The binder covers a patch of ribosome-recycling factor from Wolinella succinogenes made of strands, neighbouring loops and the edge of a helix. It is a 66-residue minibinder that lays two helices against this surface.

Target sequence: MELNEVYQYTKEHMEKTIDAMKRDFATLRTGKVSTAIVEPIRVDYYGTPTPLSQVGSVIASDATTLVISPWEKNLLKGIEKAIQEANIGVNPNNDGDVIKLFFPPMTSEQRKEIAKDAKALGEKAKVAVRNIRKESNDKIKKLEKDKLITEDQSKKAHDEVQKYTDDYVKKIDDMVKSKEEEILKV

Starting binder: SEEEEFRALLRQHEEVAAQIHGVVRQLEEPGLSEERRRELEERLQALKAEDMDLQRRINAVLQRMP

Modelled complex:
Amino acid sequence: MELNEVYQYTKEHMEKTIDAMKRDFATLRTGKVSTAIVEPIRVDYYGTPTPLSQVGSVIASDATTLVISPWEKNLLKGIEKAIQEANIGVNPNNDGDVIKLFFPPMTSEQRKEIAKDAKALGEKAKVAVRNIRKESNDKIKKLEKDKLITEDQSKKAHDEVQKYTDDYVKKIDDMVKSKEEEILKV
Amino acid sequence: SEEEEFRALLRQHEEVAAQIHGVVRQLEEPGLSEERRRELEERLQALKAEDMDLQRRINAVLQRMP
């Protein structure tokens, strides 16, 4: 394995760590409504259980409100009933034209707990970055021991891997800070 | 701004929703020719596709907003 292959290995795996952290962040509650809340709901469409999204539009009208607008007006009562039976924690408001779902906003205490979880995910990612640094440094040590690189090349390579590590740790810290600010915003 | 984009998308959705309801109402009228029915059904499919795209865009903008 050449030094350039070590650097490529380092960057590629640290970037995969960033991608994994992004996926972990997507699992955190945001306090904003999502159409995912109603995706499991089935409505009787002329005798056939049909996903809600296939009988009308589901729109987030603001951070705490979903509006369900059936394409066919006669489905309104059936949609209301299906939502009530799904027991999603809010009562549907049927105004004769649309169904509105009003969700309570997350409390300050709930937001603080989610922000703490975001920070923990960042710490997990930094541990993964440091493990990649160790693996890369071990590869450099083997190249030097096998006399495939000089002592000076080895020292320079360790410095380069450390620079990658510092850059990705800072990137993780910045991403966690941005995510915490997003979560704590009212 | 993203708030302006969000509100513009909501207005577009209201317009599309109104058009969908209008087409559905026309499809329910008696005496509809086969040709007219095909035209209305094609338009309804196009409007539903536009509605689904607006739903995705509205949700995406909301999740990006602080």

All structures and outcomes here are computed, and none has been checked by experiment. Each step mutates the current lead, the best design so far.

Problem 1: Summarise the predicted effect of E28R, D51E and L62H. Binder Glu28 has no stable contact, Asp51 grazes target Ser57 and Trp71, and Leu62 rests on target Asp62 and Ala63 while its backbone hydrogen-bonds to target Lys32.

Solution: Predicted binding is greatly reduced. The variant cannot be placed reliably on the target, so no contacts explain the loss.

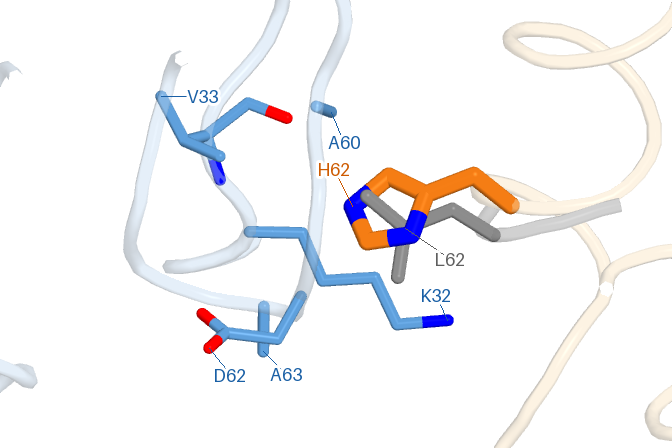
L62H near target Lys32, Asp62 and Ala63, with the old side chain gray, the new one orange and target residues blue. Throughout, dashed lines are the polar contacts of just the one model drawn; the discussion ignores those that don't recur across predictions.

Problem 2: Binder Phe6 lies against target Ser61 and Asp62, His13 hydrogen-bonds to target Ser57 and touches Ile59, and binder Asp51 makes only glancing contact. Do F6Y, H13N and D51N weaken binding?

Solution: Yes, severely, in the prediction. No dependable binding arrangement emerges, and the three mutations cannot be separated.

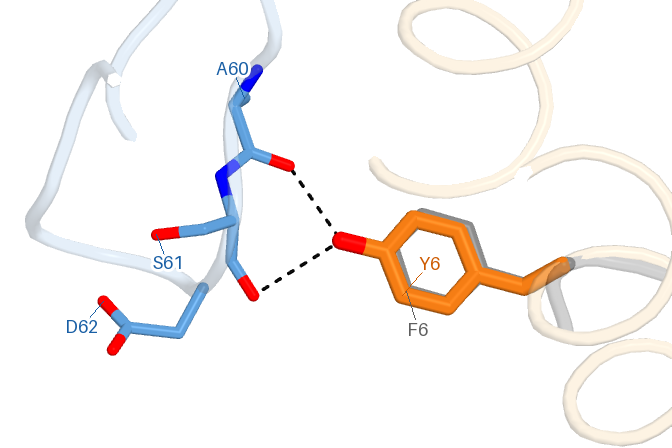
F6Y near target Ala60, Ser61 and Asp62, with the old binder overlaid on the new pose.

Problem 3: The binder's terminal Pro66 just brushes target Lys32. Would P66W make a better or a worse binder?

Solution: A worse one, as modelled. Tryptophan reaches target Lys32, Ala63, Lys185 and Val186, but binder Leu62 and Gln63 lose their hydrogen bonds to target Lys32 and Val33. Accommodating the large ring may displace the end of helix 2.

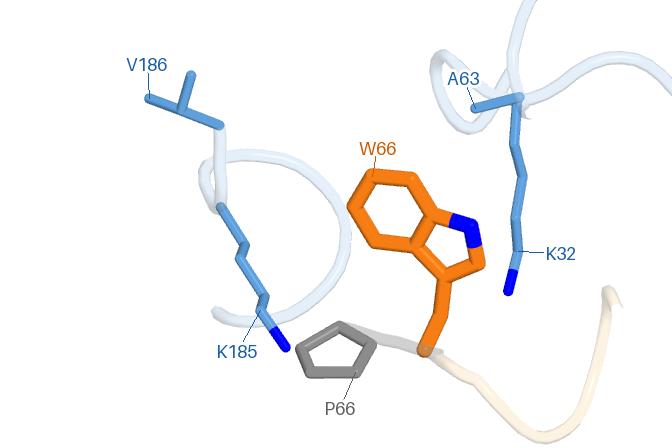
P66W with target Lys32, Ala63, Lys185 and Val186.

Problem 4: Binder His13 and Gln55 both meet target Ser57 and Ile59, while binder Asn59 skims target Thr35. Is the H13S, Q55W and N59T variant a weaker or stronger partner?

Solution: Far weaker, the prediction suggests, with no trustworthy placement. Shrinking one side chain and enlarging another over the same strand could spoil the fit, but no contacts confirm this.

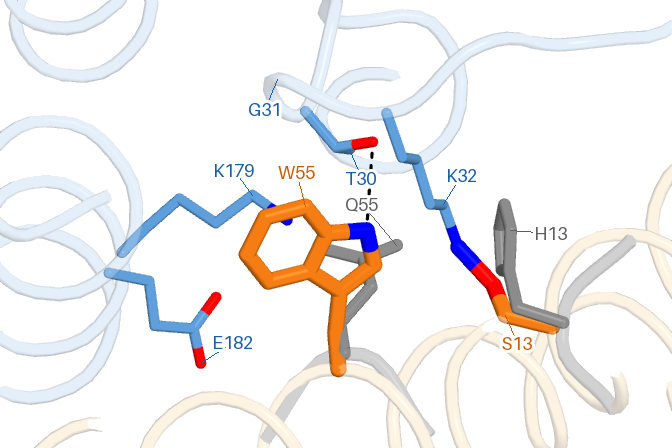
Q55W and H13S with target Thr30, Lys32, Lys179 and Glu182, the old binder overlaid on the new pose.

Problem 5: Binder Phe6, early in helix 1, covers target Ser61 and Asp62. Does F6E outperform the current lead?

Solution: No, it is predicted to underperform. Glutamate scarcely reaches target Ala60 and Ser61, and binder His21 loses its hold on target Pro70 and Trp71. An acid probably sits poorly near target Asp62.

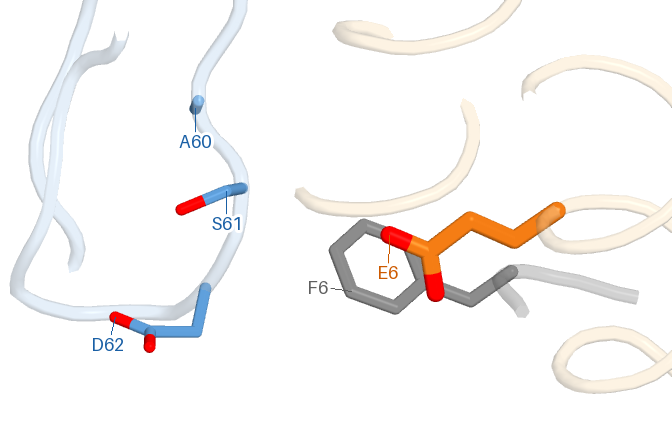
F6E beside target Ala60, Ser61 and Asp62.

Problem 6: Summarise the expected effect of L62D, which replaces the helix 2 leucine lying against target Asp62 and Ala63.

Solution: Predicted binding falls sharply. Aspartate forms a salt bridge with target Lys32, but the leucine's packing disappears, as does binder Gln63's hydrogen bond to target Val33. Repulsion from target Asp62 may outweigh the new attraction.

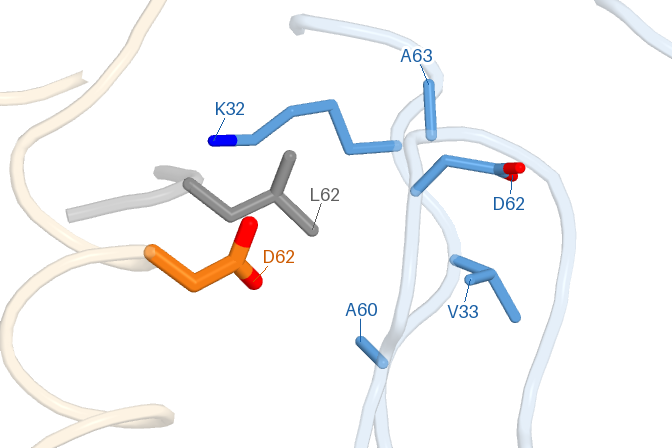
L62D among target Lys32, Val33, Asp62 and Ala63.

Problem 7: Does L62H alone, replacing that same leucine over target Asp62 and Ala63, weaken binding?

Solution: No, it slightly strengthens predicted binding and becomes the current lead. Histidine keeps the backbone bond to target Lys32, lies against Lys32, Ala60 and Asp62, and hydrogen-bonds to the Val33 backbone. A ring that both packs and bonds may suit this polar site. The loss in step 1 therefore seems to involve the accompanying mutations.

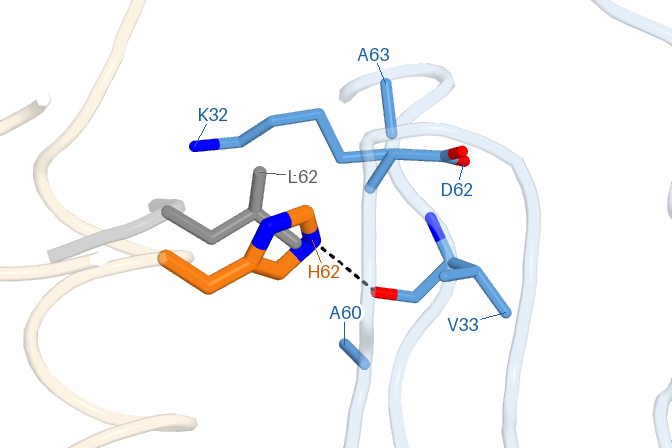
L62H with target Lys32, Val33, Ala60 and Asp62.

Problem 8: Binder Ala17, Gly22 and Glu28, all in helix 1, have no lasting target contacts. Would A17M, G22E and E28R make a better or a worse binder?

Solution: A better one by prediction, and all three carry forward. Met17 settles against target Ser69 and Trp71. Arg28 forms a salt bridge with target Glu72 and hydrogen-bonds to Tyr46 and Asn74, while binder Glu22 stays unengaged. Added packing and complementary charge are both plausible causes, though neither is isolated.

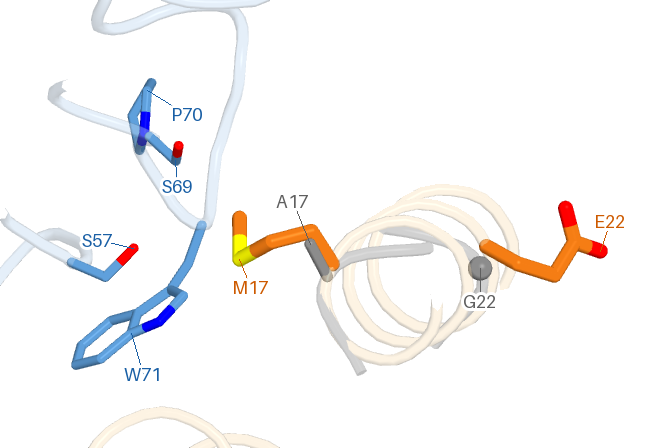
A17M and G22E with target Ser57, Ser69, Pro70 and Trp71.

Problem 9: Binder Asp51 now hydrogen-bonds to target Trp71, and binder His62 touches target Lys32, Ala60, Asp62 and Ala63. Is the D51T and H62L variant a weaker or stronger partner?

Solution: Slightly stronger, as computed, making it the current lead. Thr51 packs against target Trp71, and the restored Leu62 against target Lys32, Asp62 and Ala63. Since histidine narrowly beats leucine in step 7, threonine may supply the gain, its methyl group suiting the aromatic ring, but the backgrounds differ.

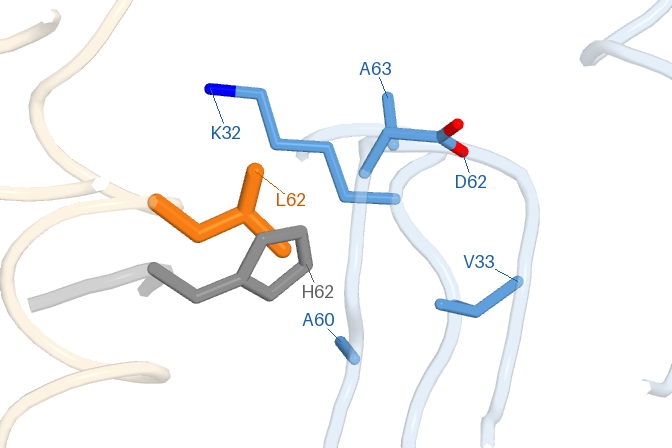
H62L beside target Lys32, Ala60, Asp62 and Ala63.

Problem 10: Does L62A, trimming the side chain that meets target Lys32, Asp62 and Ala63, outperform the current lead?

Solution: No, they are predicted to perform alike. Alanine makes little contact, but binder Asn59 gains hydrogen bonds to the target backbone at Val58 and Ala60, and binder Gln63 gains one at target Val33. These may compensate.

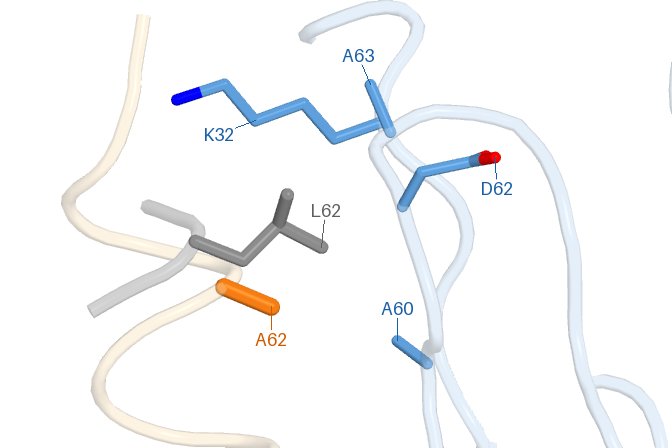
L62A near target Lys32, Ala60, Asp62 and Ala63.

Problem 11: Binder Thr51, in helix 2, leans on target Trp71. Summarise the consequence of T51N.

Solution: Predicted binding is essentially unaltered, so threonine stays. Asparagine retains the ring contact and hydrogen-bonds to target Ser57, while binder Phe6 and Leu10 lose some packing. Either neutral side chain seems acceptable here.

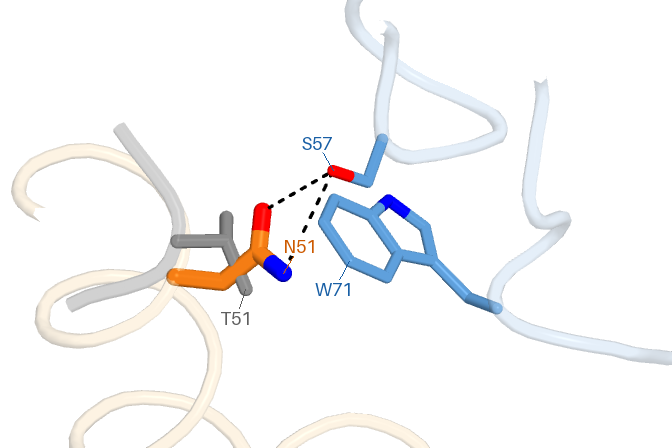
T51N with target Ser57 and Trp71.

Problem 12: Binder Leu10 touches target Ser61, and binder His21 hydrogen-bonds to the target's Pro70 backbone and rests against Lys73. Do L10D and H21V weaken binding?

Solution: Yes, by a large predicted margin. Asp10 only grazes target Ile59, and Val21 hardly reaches target Trp71. Valine's side chain cannot hydrogen-bond and aspartate offers little nonpolar surface, so either mutation could be responsible.

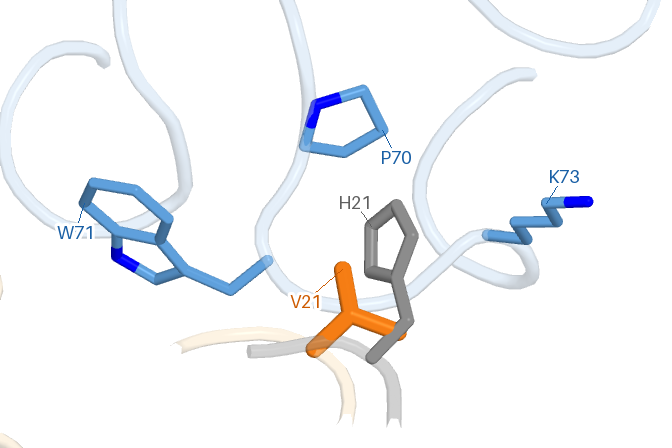
H21V near target Pro70, Trp71 and Lys73.

Problem 13: Binder Met17 contacts target Ser69 and Trp71, Gln55 covers target Val58 and Ile59, and Gln63 hydrogen-bonds to target Thr30. Would M17F, Q55V and Q63Y give a better or a worse binder?

Solution: A worse one, as modelled. Phe17 spreads across target Ser57, Ser69, Pro70 and Trp71, but Val55 keeps only target Ile59, and Tyr63 trades its bond for a backbone one to target Lys32. The losses along helix 2 may outweigh the ring's broader contact.

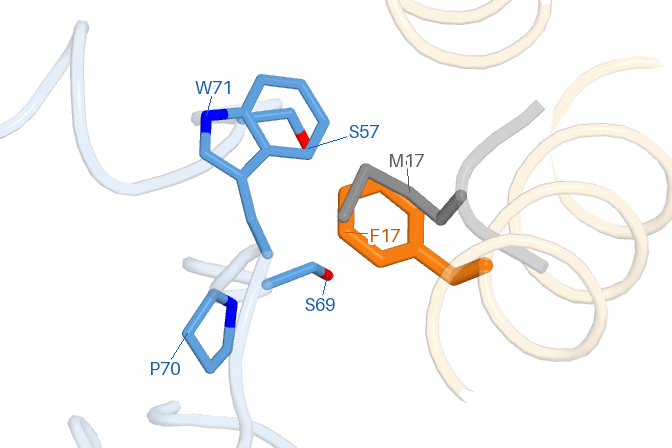
M17F with target Ser57, Ser69, Pro70 and Trp71.

Problem 14: Binder Leu10 meets target Ser61, His13 engages target Ser57 and Ile59, and the Met65 backbone bonds to target Lys32. Is the L10H, H13I and M65W variant a weaker or stronger partner?

Solution: Weaker, the prediction suggests. His10 adds a hydrogen bond to the target's Ala60 backbone, and binder Trp65 keeps its backbone bond. Ile13 touches target Ile59 but cannot bond to Ser57, and binder Gln55 and Ile58 leave target Ile59. A looser grip on this strand is a plausible cause.

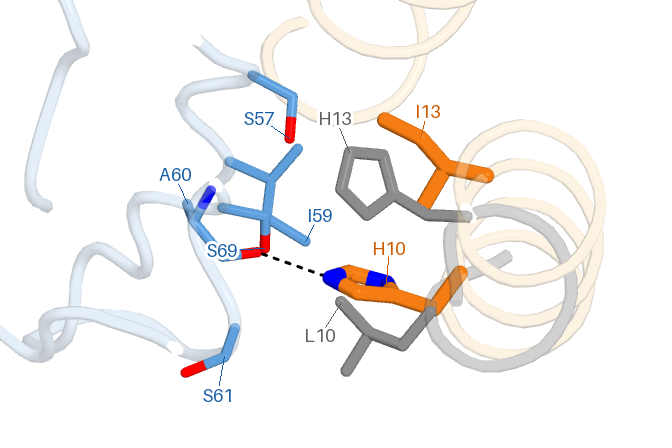
L10H and H13I with target Ser57, Ile59, Ala60 and Ser61.

Problem 15: Binder Arg28 hydrogen-bonds to target Tyr46 and pairs with the charge of Glu72. Does R28Y outperform the current lead?

Solution: No, their predicted binding is similar. Tyrosine packs against and hydrogen-bonds to target Glu72, suggesting that a neutral donor can stand in for the salt bridge.

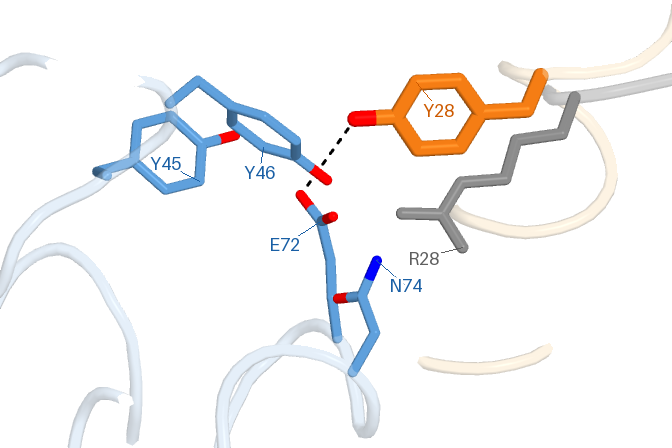
R28Y among target Tyr45, Tyr46, Glu72 and Asn74.

Problem 16: Summarise the effect of H13D and R28K, replacing the histidine on target Ser57 and Ile59 and the arginine on target Tyr46 and Glu72.

Solution: Predicted binding is reduced. Asp13 still bonds to target Ser57 and Lys28 still pairs with target Glu72, but the Tyr46 bond goes, and binder positions 13 and 58 both lose target Ile59. Placing a charge against that hydrophobic residue may be costly.

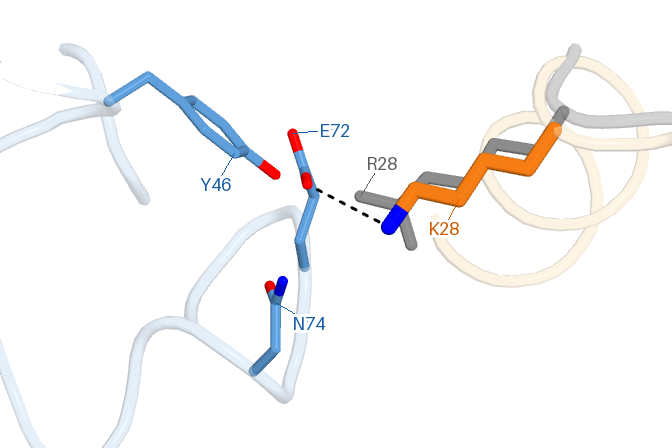
R28K with target Tyr46, Glu72 and Asn74.

Problem 17: Starting from those same histidine and arginine contacts, do H13N and R28K weaken binding?

Solution: No, predicted binding looks unaffected. Asn13 bonds to target Ser57 and Lys28 pairs with target Glu72. Only position 13 differs from step 16, and neither replacement packs against target Ile59, so aspartate's charge is the likely trouble there.

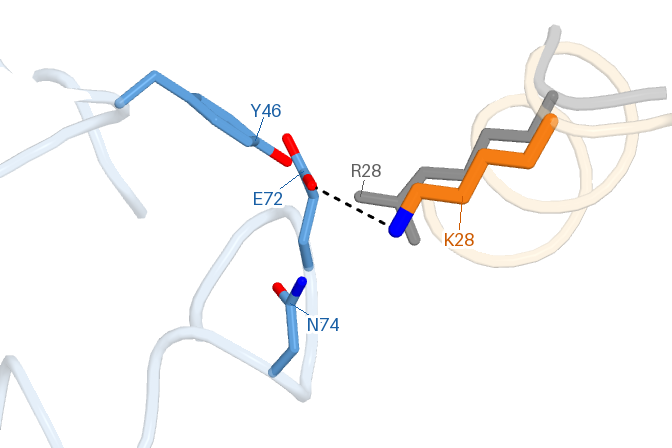
R28K beside target Tyr46, Glu72 and Asn74.

Problem 18: Binder Phe6 covers target Ser61 and Asp62, Val24 brushes target Trp71 and Glu72, and Gln63 bonds to target Thr30. Would F6L, V24K and Q63T make a better or a worse binder?

Solution: Neither, as predicted binding stays comparable. Binder Leu6 and Thr63 make only faint contact. Lys24 lies against target Trp71 and forms a salt bridge with Glu72, while binder Arg28 loses its own. One charge pair apparently substitutes for another.

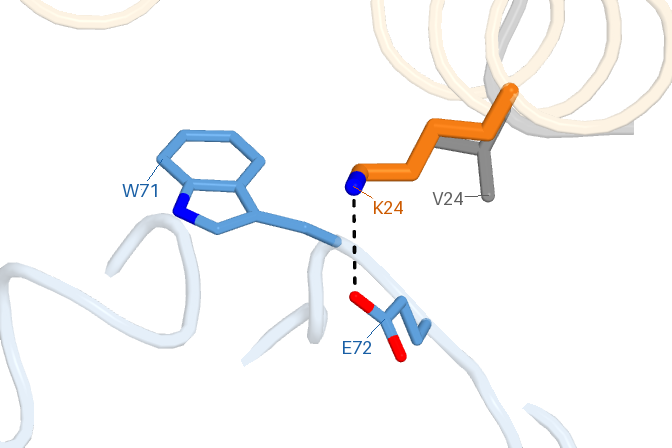
V24K with target Trp71 and Glu72.

Problem 19: Binder His13 engages target Ser57 and Ile59, and binder His21 engages target Pro70 and Lys73. Does the H13Y and H21D variant outperform the current lead?

Solution: No, it is predicted to underperform badly. Tyr13 preserves the histidine's contacts, but Asp21 loses the bond to target Pro70, and binder Gln55 and Ile58 come off target Ile59. That missing bond echoes step 12, although crowding by tyrosine could also contribute.

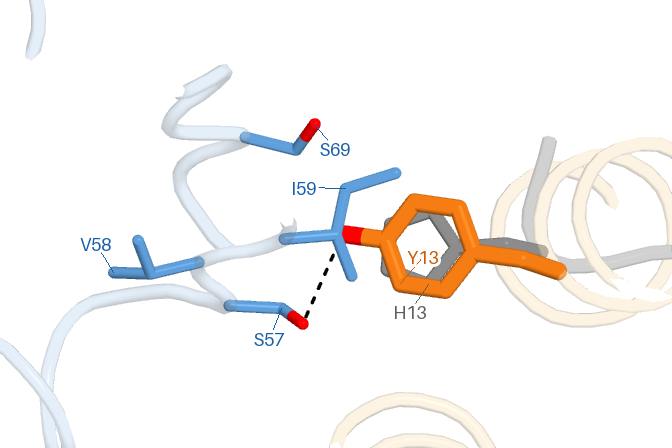
H13Y with target Ser57, Val58, Ile59 and Ser69.

The best design comes from step 9. It carries A17M, G22E, E28R and D51T, has a confidently modelled interface, and is predicted to bind far better than the start.

Final binder: SEEEEFRALLRQHEEVMAQIHEVVRQLREPGLSEERRRELEERLQALKAETMDLQRRINAVLQRMP

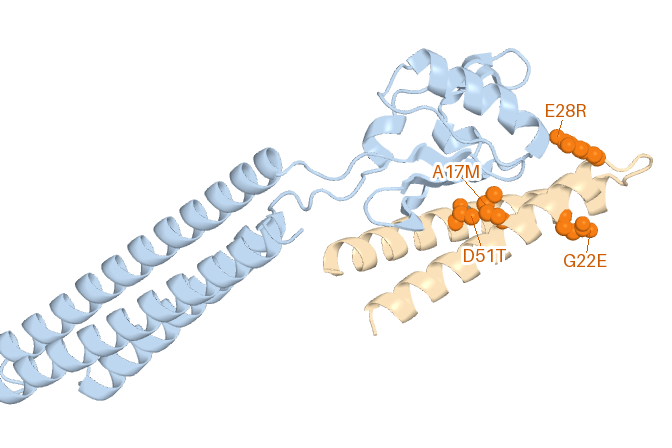
The final complex, with the target pale blue, the binder pale orange and side chains that differ from the start as orange spheres.

The predictions favor a binder that holds both the target strand around Ser57 and Ile59 and the loop around Trp71. Over the strand, they favor a neutral hydrogen-bonding residue, histidine or asparagine, at binder position 13, with Gln55 and Ile58 packed alongside. Around target Trp71, they favor packing from binder Met17, Ile20 and Lys48, plus threonine or asparagine at 51. A donor such as arginine or tyrosine at binder position 28 suits target Glu72. Binder His21 looks worth keeping for its bond to the target backbone, though it is never mutated alone.

Binder position 62 tolerates leucine, histidine or alanine. The predictions disfavor acids at binder positions 6, 13 and 62, and tryptophan at 66. They also caution against new contacts that come at the expense of existing hydrogen bonds or the packing on target Ile59.